# Side-chain swaps in a nanobody against a RelE family toxin

The target is a type II toxin-antitoxin system RelE family toxin from an unclassified Microbacterium.

Target sequence: MNWVTSFADSAWRDFDGLPPKIAQAIVEFTVHTLPENPLRMSKPLLEDFEGLQSARRGDYRVLFYLEEPNQLIVVRARHRRDAYRPPAPGMN

Starting nanobody, numbered sequentially along the chain: QVQLQESGGGLVQAGGSLRLSCAASGTISDFYLAGWYRQAPGKERELVASIFTKGSTFYADSVKGRFTISRDNAKNTVYLQMNSLKPEDTAVYYCAVLPRDYVSPGEPFFYWGQGTQVTVSS

Predicted starting complex, target first:
């Protein structure tokens, strides 16, 4: 499977608030590493966040979902302290 | 689609300077991130410098203080000014951009240039 990463508007807003070093690391992770085996590198979320996966990159969390046949759509990229704060990001 | 054309590479003596340019066919203001990577023979490609749409920058530790990334939105061009060059900087340098827009299935999300050779002689 060749997953291709894209970013929802909510993820872009999160990226604008990240320190440049962190933003660069998360981009490298989500574009090059995570697509190789996204489900093995993440865990499913439940309840208000159902349908999303959470991957860890240091103290940061990347929330995403997969859309067949090959789309990996990042919806949130935040420090673990704020990553699961409601409301859950939309799928857009 | 986005097409990238690098220029400015070449042969230079240690201690010298080069300025790389990367001209984009699309508008640079629509990209989240643009930057430069390099790859020396037998080594993995590494990030050198990047510049974000809002103007902040990131540099690899090996080039901090010597290299400066900048952009000219009017010309849709990203530059890498390389000063105090060392033989260890010898590599093919690649321009890369990450667009903010959704791309069609099967298309690359991260766009790469063809590369330009930089050779620093001792």
């Amino acid at each position: 499977m060749n997953w291709v990463t894209s970013f929802a508007d909510s993820a872009w807003r999160d990226f604008d608030g990240l320190p440049p070093k962190i933003a660069q690391a998360i981009v490298e992770f989500t574009v090059h590493t995570l697509p190789e085996n996204p489900l093995r590198m993440s865990k499913p979320l439940l309840e208000d966040f159902e349908g999303l996966q959470s991957a860890r990159r240091g103290d940061y969390r990347v929330l995403f979902y997969l859309e067949e046949p090959n789309q990996l759509i990042v919806v949130r990229a935040r420090h673990r302290r704020d990553a699961y704060r409601p409301p859950a990001p939309g799928m857009n | 689609q986005v097409q990238l054309q690098e220029s400015g590479g070449g042969l230079v003596q240690a201690g010298g300077s080069l300025r790389l340019s990367c001209a984009a066919s699309g508008t640079i203001s629509d990209f989240y991130l643009a930057g430069w990577y390099r790859q020396a023979p037998g080594k993995e490609r590494e990030l050198v410098a990047s510049i974000f749409t809002k103007g902040s920058t990131f540099y690899a530790d090996s080039v901090k203080g010597r290299f400066t990334i900048s952009r000219d939105n009017a010309k849709n061009t990203v530059y890498l000014q390389m000063n105090s060059l060392k033989p260890e900087d010898t590599a093919v340098y690649y321009c890369a951009v990450l667009p903010r827009d959704y791309v069609s299935p099967g298309e690359p999300f991260f766009y790469w240039g063809q590369g330009t050779q930089v050779t620093v002689s001792s």

All structures and binding outcomes here are computed predictions, not laboratory measurements.

1. With p.Phe58Val in CDR2, the nanobody is predicted to bind more tightly. Phe58 lies against target Lys21 and Gln24, whereas valine sits against Pro20 and Lys21. Binder Tyr37 gains a hydrogen bond to target Gln24, so removing the ring may free that glutamine for a polar partner. This candidate becomes the incumbent, the design on which further swaps are made.

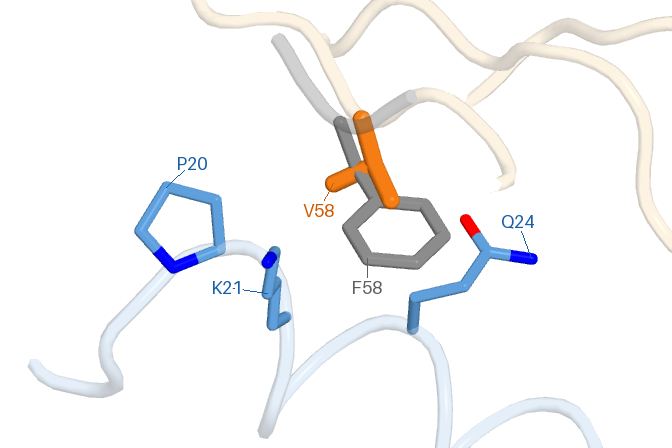
The p.Phe58Val swap, with the old side chain gray, the new one orange, and target Pro20, Lys21 and Gln24 blue. These views use one predicted model apiece and draw its polar contacts as dashes; some don't hold up in repeat predictions, and the text doesn't count them.

2. If p.Tyr32Gly, p.Leu98Tyr and p.Phe110Tyr are made, binding is likely to be comparable. Glycine gives up most of Tyr32's packing on target Trp12 and Phe15, Tyr98 trades target Phe7 for Val31, and Tyr110 loses target His32. Binder Leu33 now reaches target Trp12, so gains may offset losses. The incumbent stays.

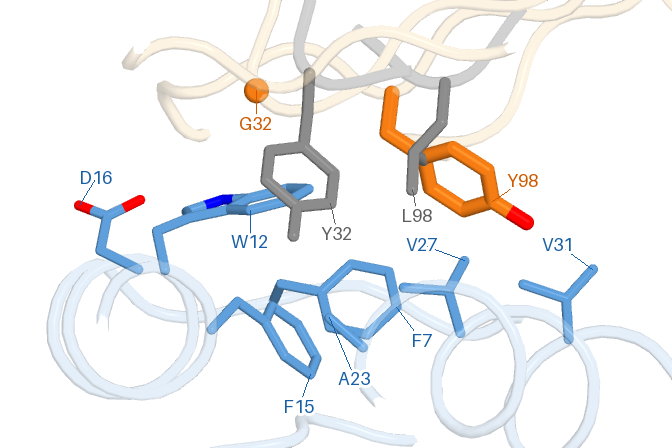
The p.Leu98Tyr and p.Tyr32Gly swaps with target Phe7, Trp12, Phe15, Val27 and Val31.

3. After p.Pro105Tyr, p.Gly106Ala and p.Pro108Val in CDR3, the binder is expected to hold on far more tightly than the incumbent does. The old residues hardly engage the target. Now Tyr105 meets target Ile73 and Asn92, Ala106 grazes target Thr5 and Ser6, and Val108 rests on target Ser6 and Phe7. Val108 also forms a backbone-to-backbone hydrogen bond with target Thr5, plausibly because valine has the amide hydrogen that proline lacks. The swaps share the credit, and all carry forward.

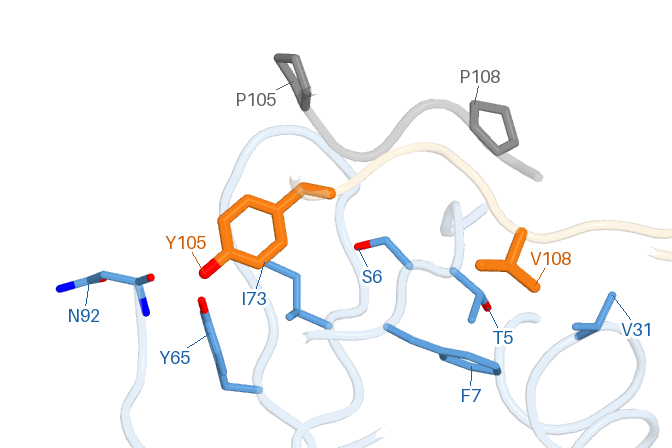
The p.Pro105Tyr and p.Pro108Val swaps with target Thr5, Ser6, Phe7, Ile73 and Asn92.

4. Due to p.Tyr32Phe, p.Ser50Tyr and p.Tyr105Lys, the modelled interaction is severely undermined. In the incumbent, Tyr32 touches target Trp12, Ser50 hydrogen-bonds to target Gln24, and Tyr105 covers target Ile73 and Asn92. The candidate cannot be placed reliably, so crowding by the much larger Tyr50 is only a guess. The swaps are dropped.

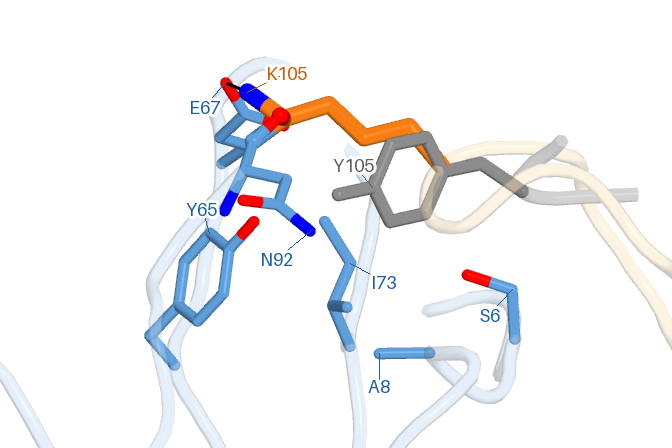
The p.Tyr105Lys swap with target Tyr65, Glu67, Ile73 and Asn92.

5. Together, p.Leu33Ile and p.Ser104Pro make predicted binding stronger. In CDR1, Leu33 contacts target Gln24, and isoleucine adds Val27, a natural hydrophobic partner. Neither residue at binder position 104 makes a lasting contact, though proline may stiffen the loop. Both swaps join the incumbent.

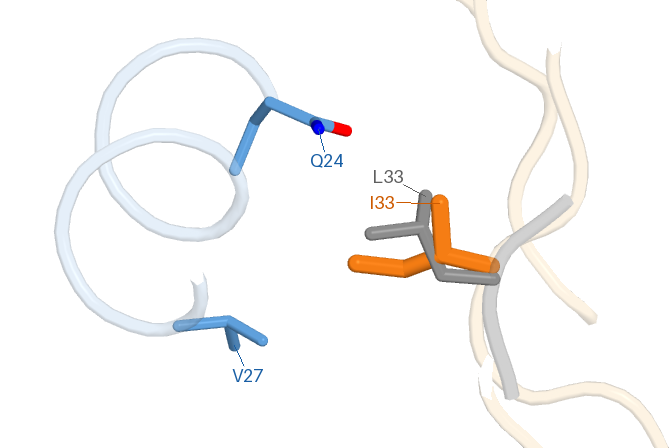
The p.Leu33Ile swap with target Gln24 and Val27.

6. With p.Thr53Ser, p.Lys54Asn and p.Phe110Leu, the nanobody is predicted to bind far more loosely. Binder positions 53 and 54 have little or no contact before or after. Phe110 spans target Val27, Glu28 and His32, while leucine only brushes His32, suggesting that this stretch of helix suits a broad ring. Binder Val108 also loses its backbone bond, and the incumbent stands.

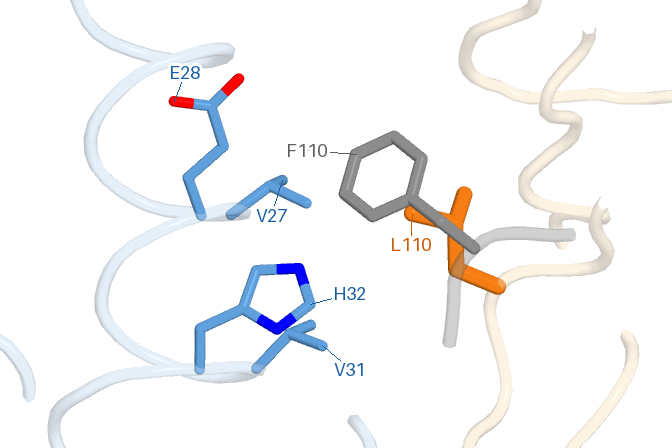
The p.Phe110Leu swap with target Val27, Glu28, Val31 and His32.

7. If p.Tyr32Val, p.Ile33Val and p.Ala106Asn are made, binding is likely to be much poorer. Val32 keeps target Trp12 and adds Phe15, and Asn106 gains a backbone bond to target Phe7. However, Val33, one carbon shorter than isoleucine, loses target Val27 and scarcely reaches Gln24. That lost packing may outweigh the gains. Nothing is kept.

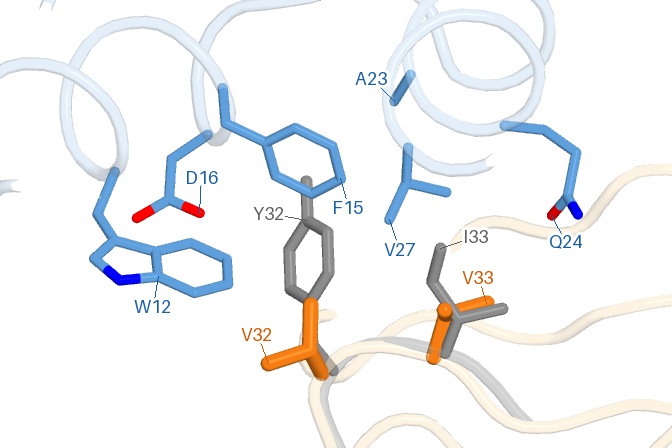
The p.Tyr32Val and p.Ile33Val swaps with target Trp12, Phe15, Gln24 and Val27.

8. After p.Lys54Ser, p.Tyr105Pro and p.Val108Ala, the computed hold is far looser than the incumbent's. Ser54 loses a faint touch on target Asp16, and Pro105 leaves target Ile73. Ala108 retains the backbone bond and target Phe7 but loses Ser6. The bond alone appears insufficient when the surrounding side chains shrink, and the candidate is set aside.

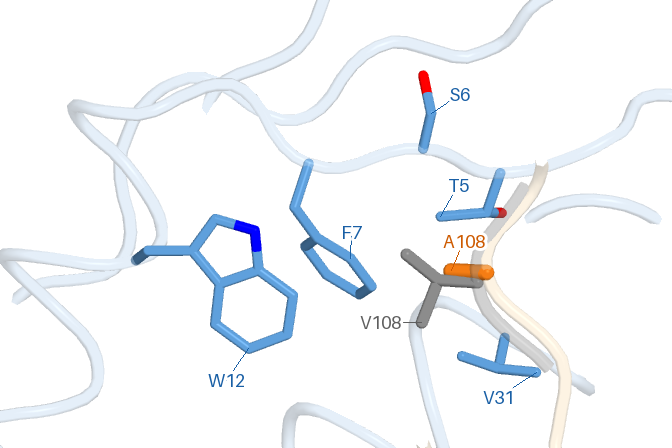
The p.Val108Ala swap with target Thr5, Ser6 and Phe7.

9. Due to p.Val58Trp, the predicted interaction is greatly weakened. Tryptophan keeps target Lys21 but loses Pro20. Binder Ser56 also loses that proline, and binder Tyr37 stops packing against target Glu28. The bulky indole probably disturbs a close fit that valine allows, so Val58 stays.

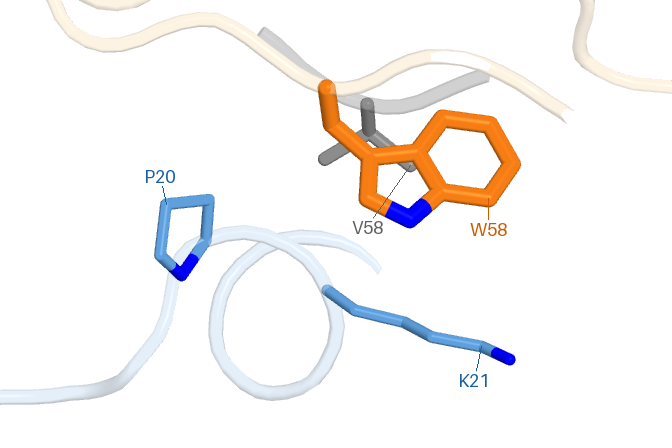
The p.Val58Trp swap with target Pro20 and Lys21.

10. The pair p.Lys54Ser and p.Tyr105Gly makes modelled binding weaker. Ser54 again loses the light touch on target Asp16. Gly105, with no side chain to cover target Ile73, merely skims Ser6 and Gln71. Lost packing and a floppier loop are plausible costs, as is removing a positive charge near the aspartate. The incumbent remains.

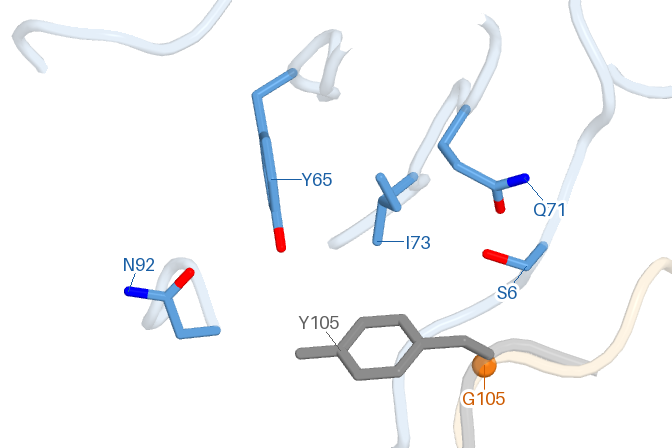
The p.Tyr105Gly swap with target Ser6, Gln71 and Ile73.

11. With p.Val58Ala, p.Pro99Lys and p.Ala106Gly, the nanobody is expected to bind far more loosely. Ala58 still meets target Pro20 and Lys21, Lys99 newly grazes target Trp12, and Gly106 gains a hydrogen bond from its backbone to target Ser6. These contacts do not explain the decline. The swaps are discarded.

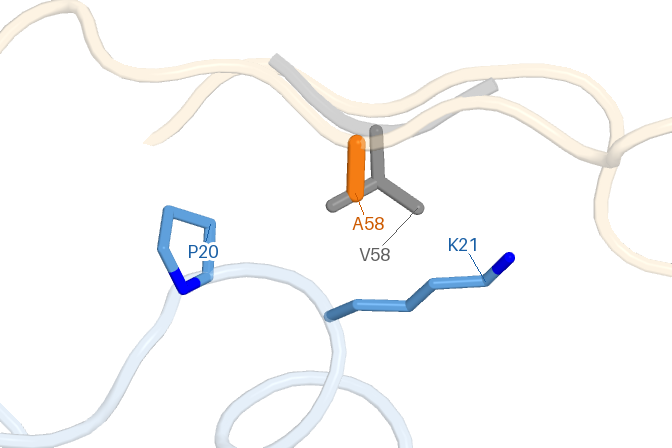
The p.Val58Ala swap with target Pro20 and Lys21.

12. If p.Val58Met is made, binding is likely to be poorer. Methionine shifts from target Pro20 and Lys21 to Lys21 and Gln24, echoing the original phenylalanine, and binder Ser56 loses target Pro20. All three larger residues tried here miss that proline, which suggests that compact valine fits the site better. Valine is retained.

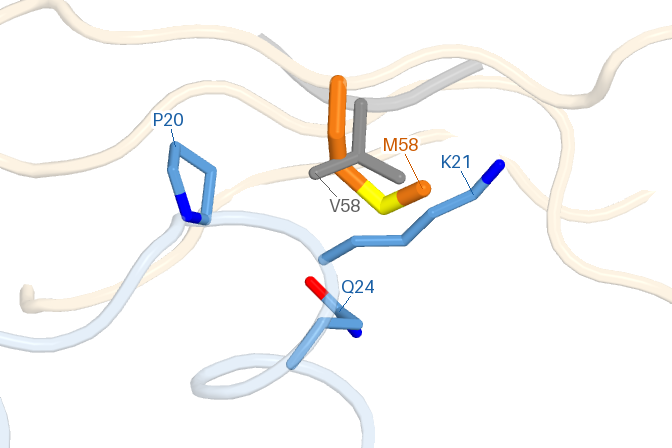
The p.Val58Met swap with target Pro20, Lys21 and Gln24.

13. After p.Ile33Val, p.Ser56Thr and p.Tyr105Trp, the predicted grip is much looser than the incumbent's. Val33 again loses target Val27, while Thr56 preserves contact with target Pro20. Trp105 leaves target Ile73 for Glu67 and Asn92, and its backbone bonds to target Ser6. These polar partners may not repay the lost hydrophobic packing. The incumbent is unchanged.

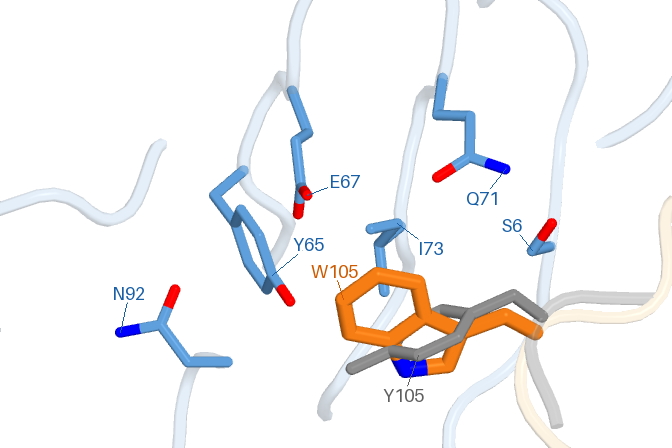
The p.Tyr105Trp swap with target Ser6, Glu67, Ile73 and Asn92.

14. Due to p.Tyr32Ile, p.Arg100Lys and p.Ala106Glu, the computed interaction is badly undermined. Binder Tyr32 and Arg100 both lie against target Trp12, and their replacements lack flat groups suited to an indole. Glu106 adds bulk and charge where alanine brushes target Thr5 and Ser6. With no dependable model of this complex, either explanation is tentative. None of the swaps survives.

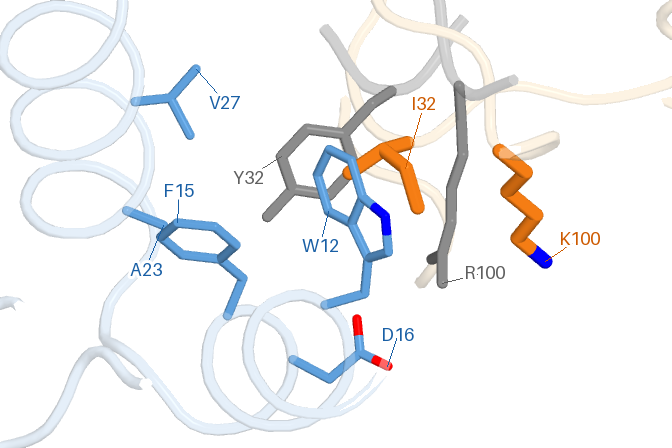
The p.Tyr32Ile and p.Arg100Lys swaps with target Trp12, Phe15 and Asp16.

15. On its own, p.Ala106Leu makes predicted binding far weaker. Alanine lightly touches target Thr5 and Ser6, and leucine only Ser6, too small a difference to explain the result. Perhaps the loop's shape needs a small residue here. Ala106 stays.

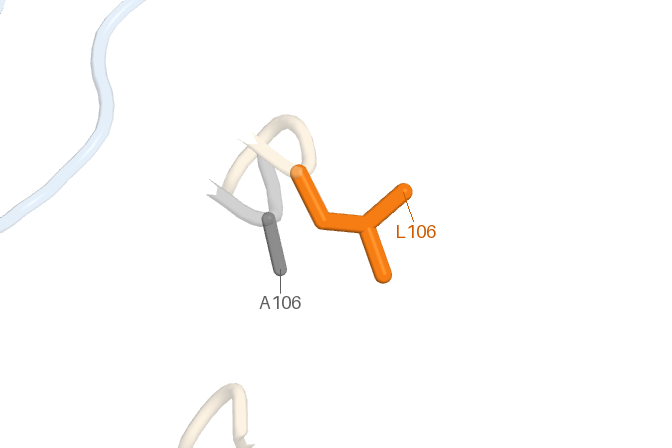
The p.Ala106Leu swap, with no target residue near enough to draw.

16. With p.Phe31Ile, p.Tyr105Pro and p.Val108Ala, the nanobody is modelled as binding far more loosely. Binder position 31 has no stable contact either way. Pro105 loses target Ile73, and Ala108 loses both its bond to target Thr5 and its packing on Ser6 and Phe7. Each merely grazes target Val4, suggesting that CDR3 has slipped from the strand. The incumbent holds.

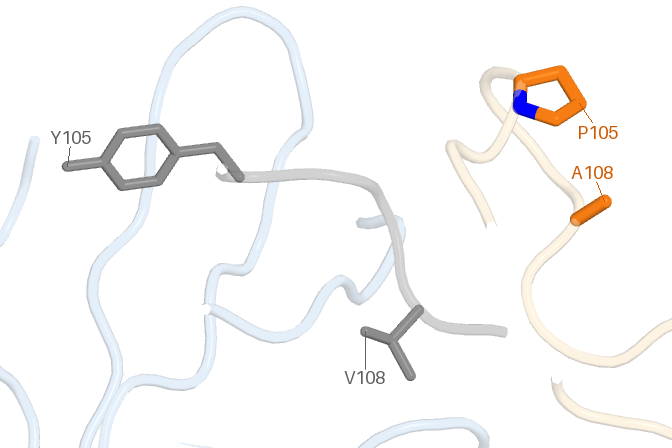
The p.Val108Ala and p.Tyr105Pro swaps, with the old binder overlaid on the new pose and no target residue near enough to draw.

17. If p.Phe31Ile, p.Pro99Leu and p.Phe109Arg are made, binding is likely to be better. The direct changes are modest: Ile31 still has no steady partner, Leu99 begins to graze target Trp12, and Arg109 brushes target Val31 as phenylalanine does. Elsewhere, binder Tyr102 settles on target Trp12, and binder Tyr105 gains packing and a hydrogen bond with target Glu67. The benefit may come from a rearranged CDR3, though no single swap can be credited. All three are kept.

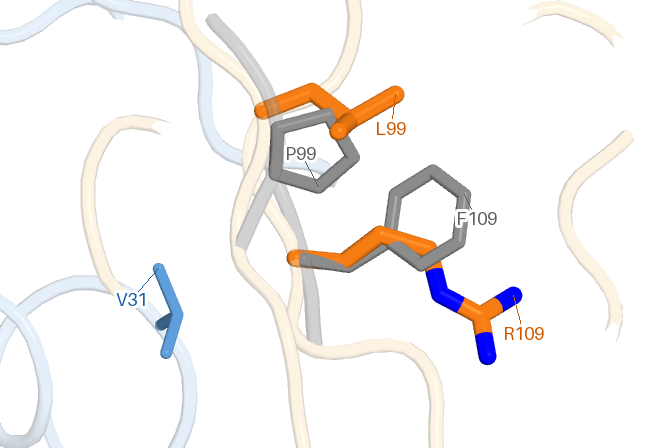
The p.Phe109Arg and p.Pro99Leu swaps with target Val31.

Candidate 17 is the best overall, with a confidently modelled interface and far better predicted binding than the start.

Final sequence: QVQLQESGGGLVQAGGSLRLSCAASGTISDIYIAGWYRQAPGKERELVASIFTKGSTVYADSVKGRFTISRDNAKNTVYLQMNSLKPEDTAVYYCAVLLRDYVPYAEVRFYWGQGTQVTVSS

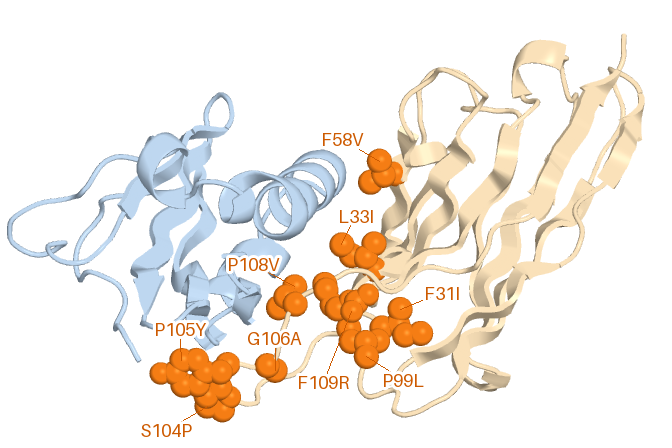
The final complex, with the target pale blue, the binder pale orange, and side chains that differ from the start as orange spheres.

The predictions favor a binder that engages both the target's strands and its helices. At the strands, they favor Val108 pairing with the backbone of target Thr5, Tyr105 offering a ring to target Ile73 and a hydrogen bond to Glu67, and a small Ala106 between them. Along the helices, they favor compact Val58 beside target Pro20, Ile33 on target Val27, and aromatic Phe110 across target Val27, Glu28, Val31 and His32. In the final model, binder Tyr32, Leu98, Arg100 and Tyr102 surround target Trp12. Binder Tyr32 and Arg100 also give target Asp16 polar partners, as binder Tyr37 and Ser50 do for target Gln24.

The clearest things to avoid, each shown by single swaps, are larger side chains at binder position 58 and leucine at 106. The predictions also lean against shrinking binder residues 33, 108 or 110 and against replacing Tyr105, although that evidence comes only from combined swaps.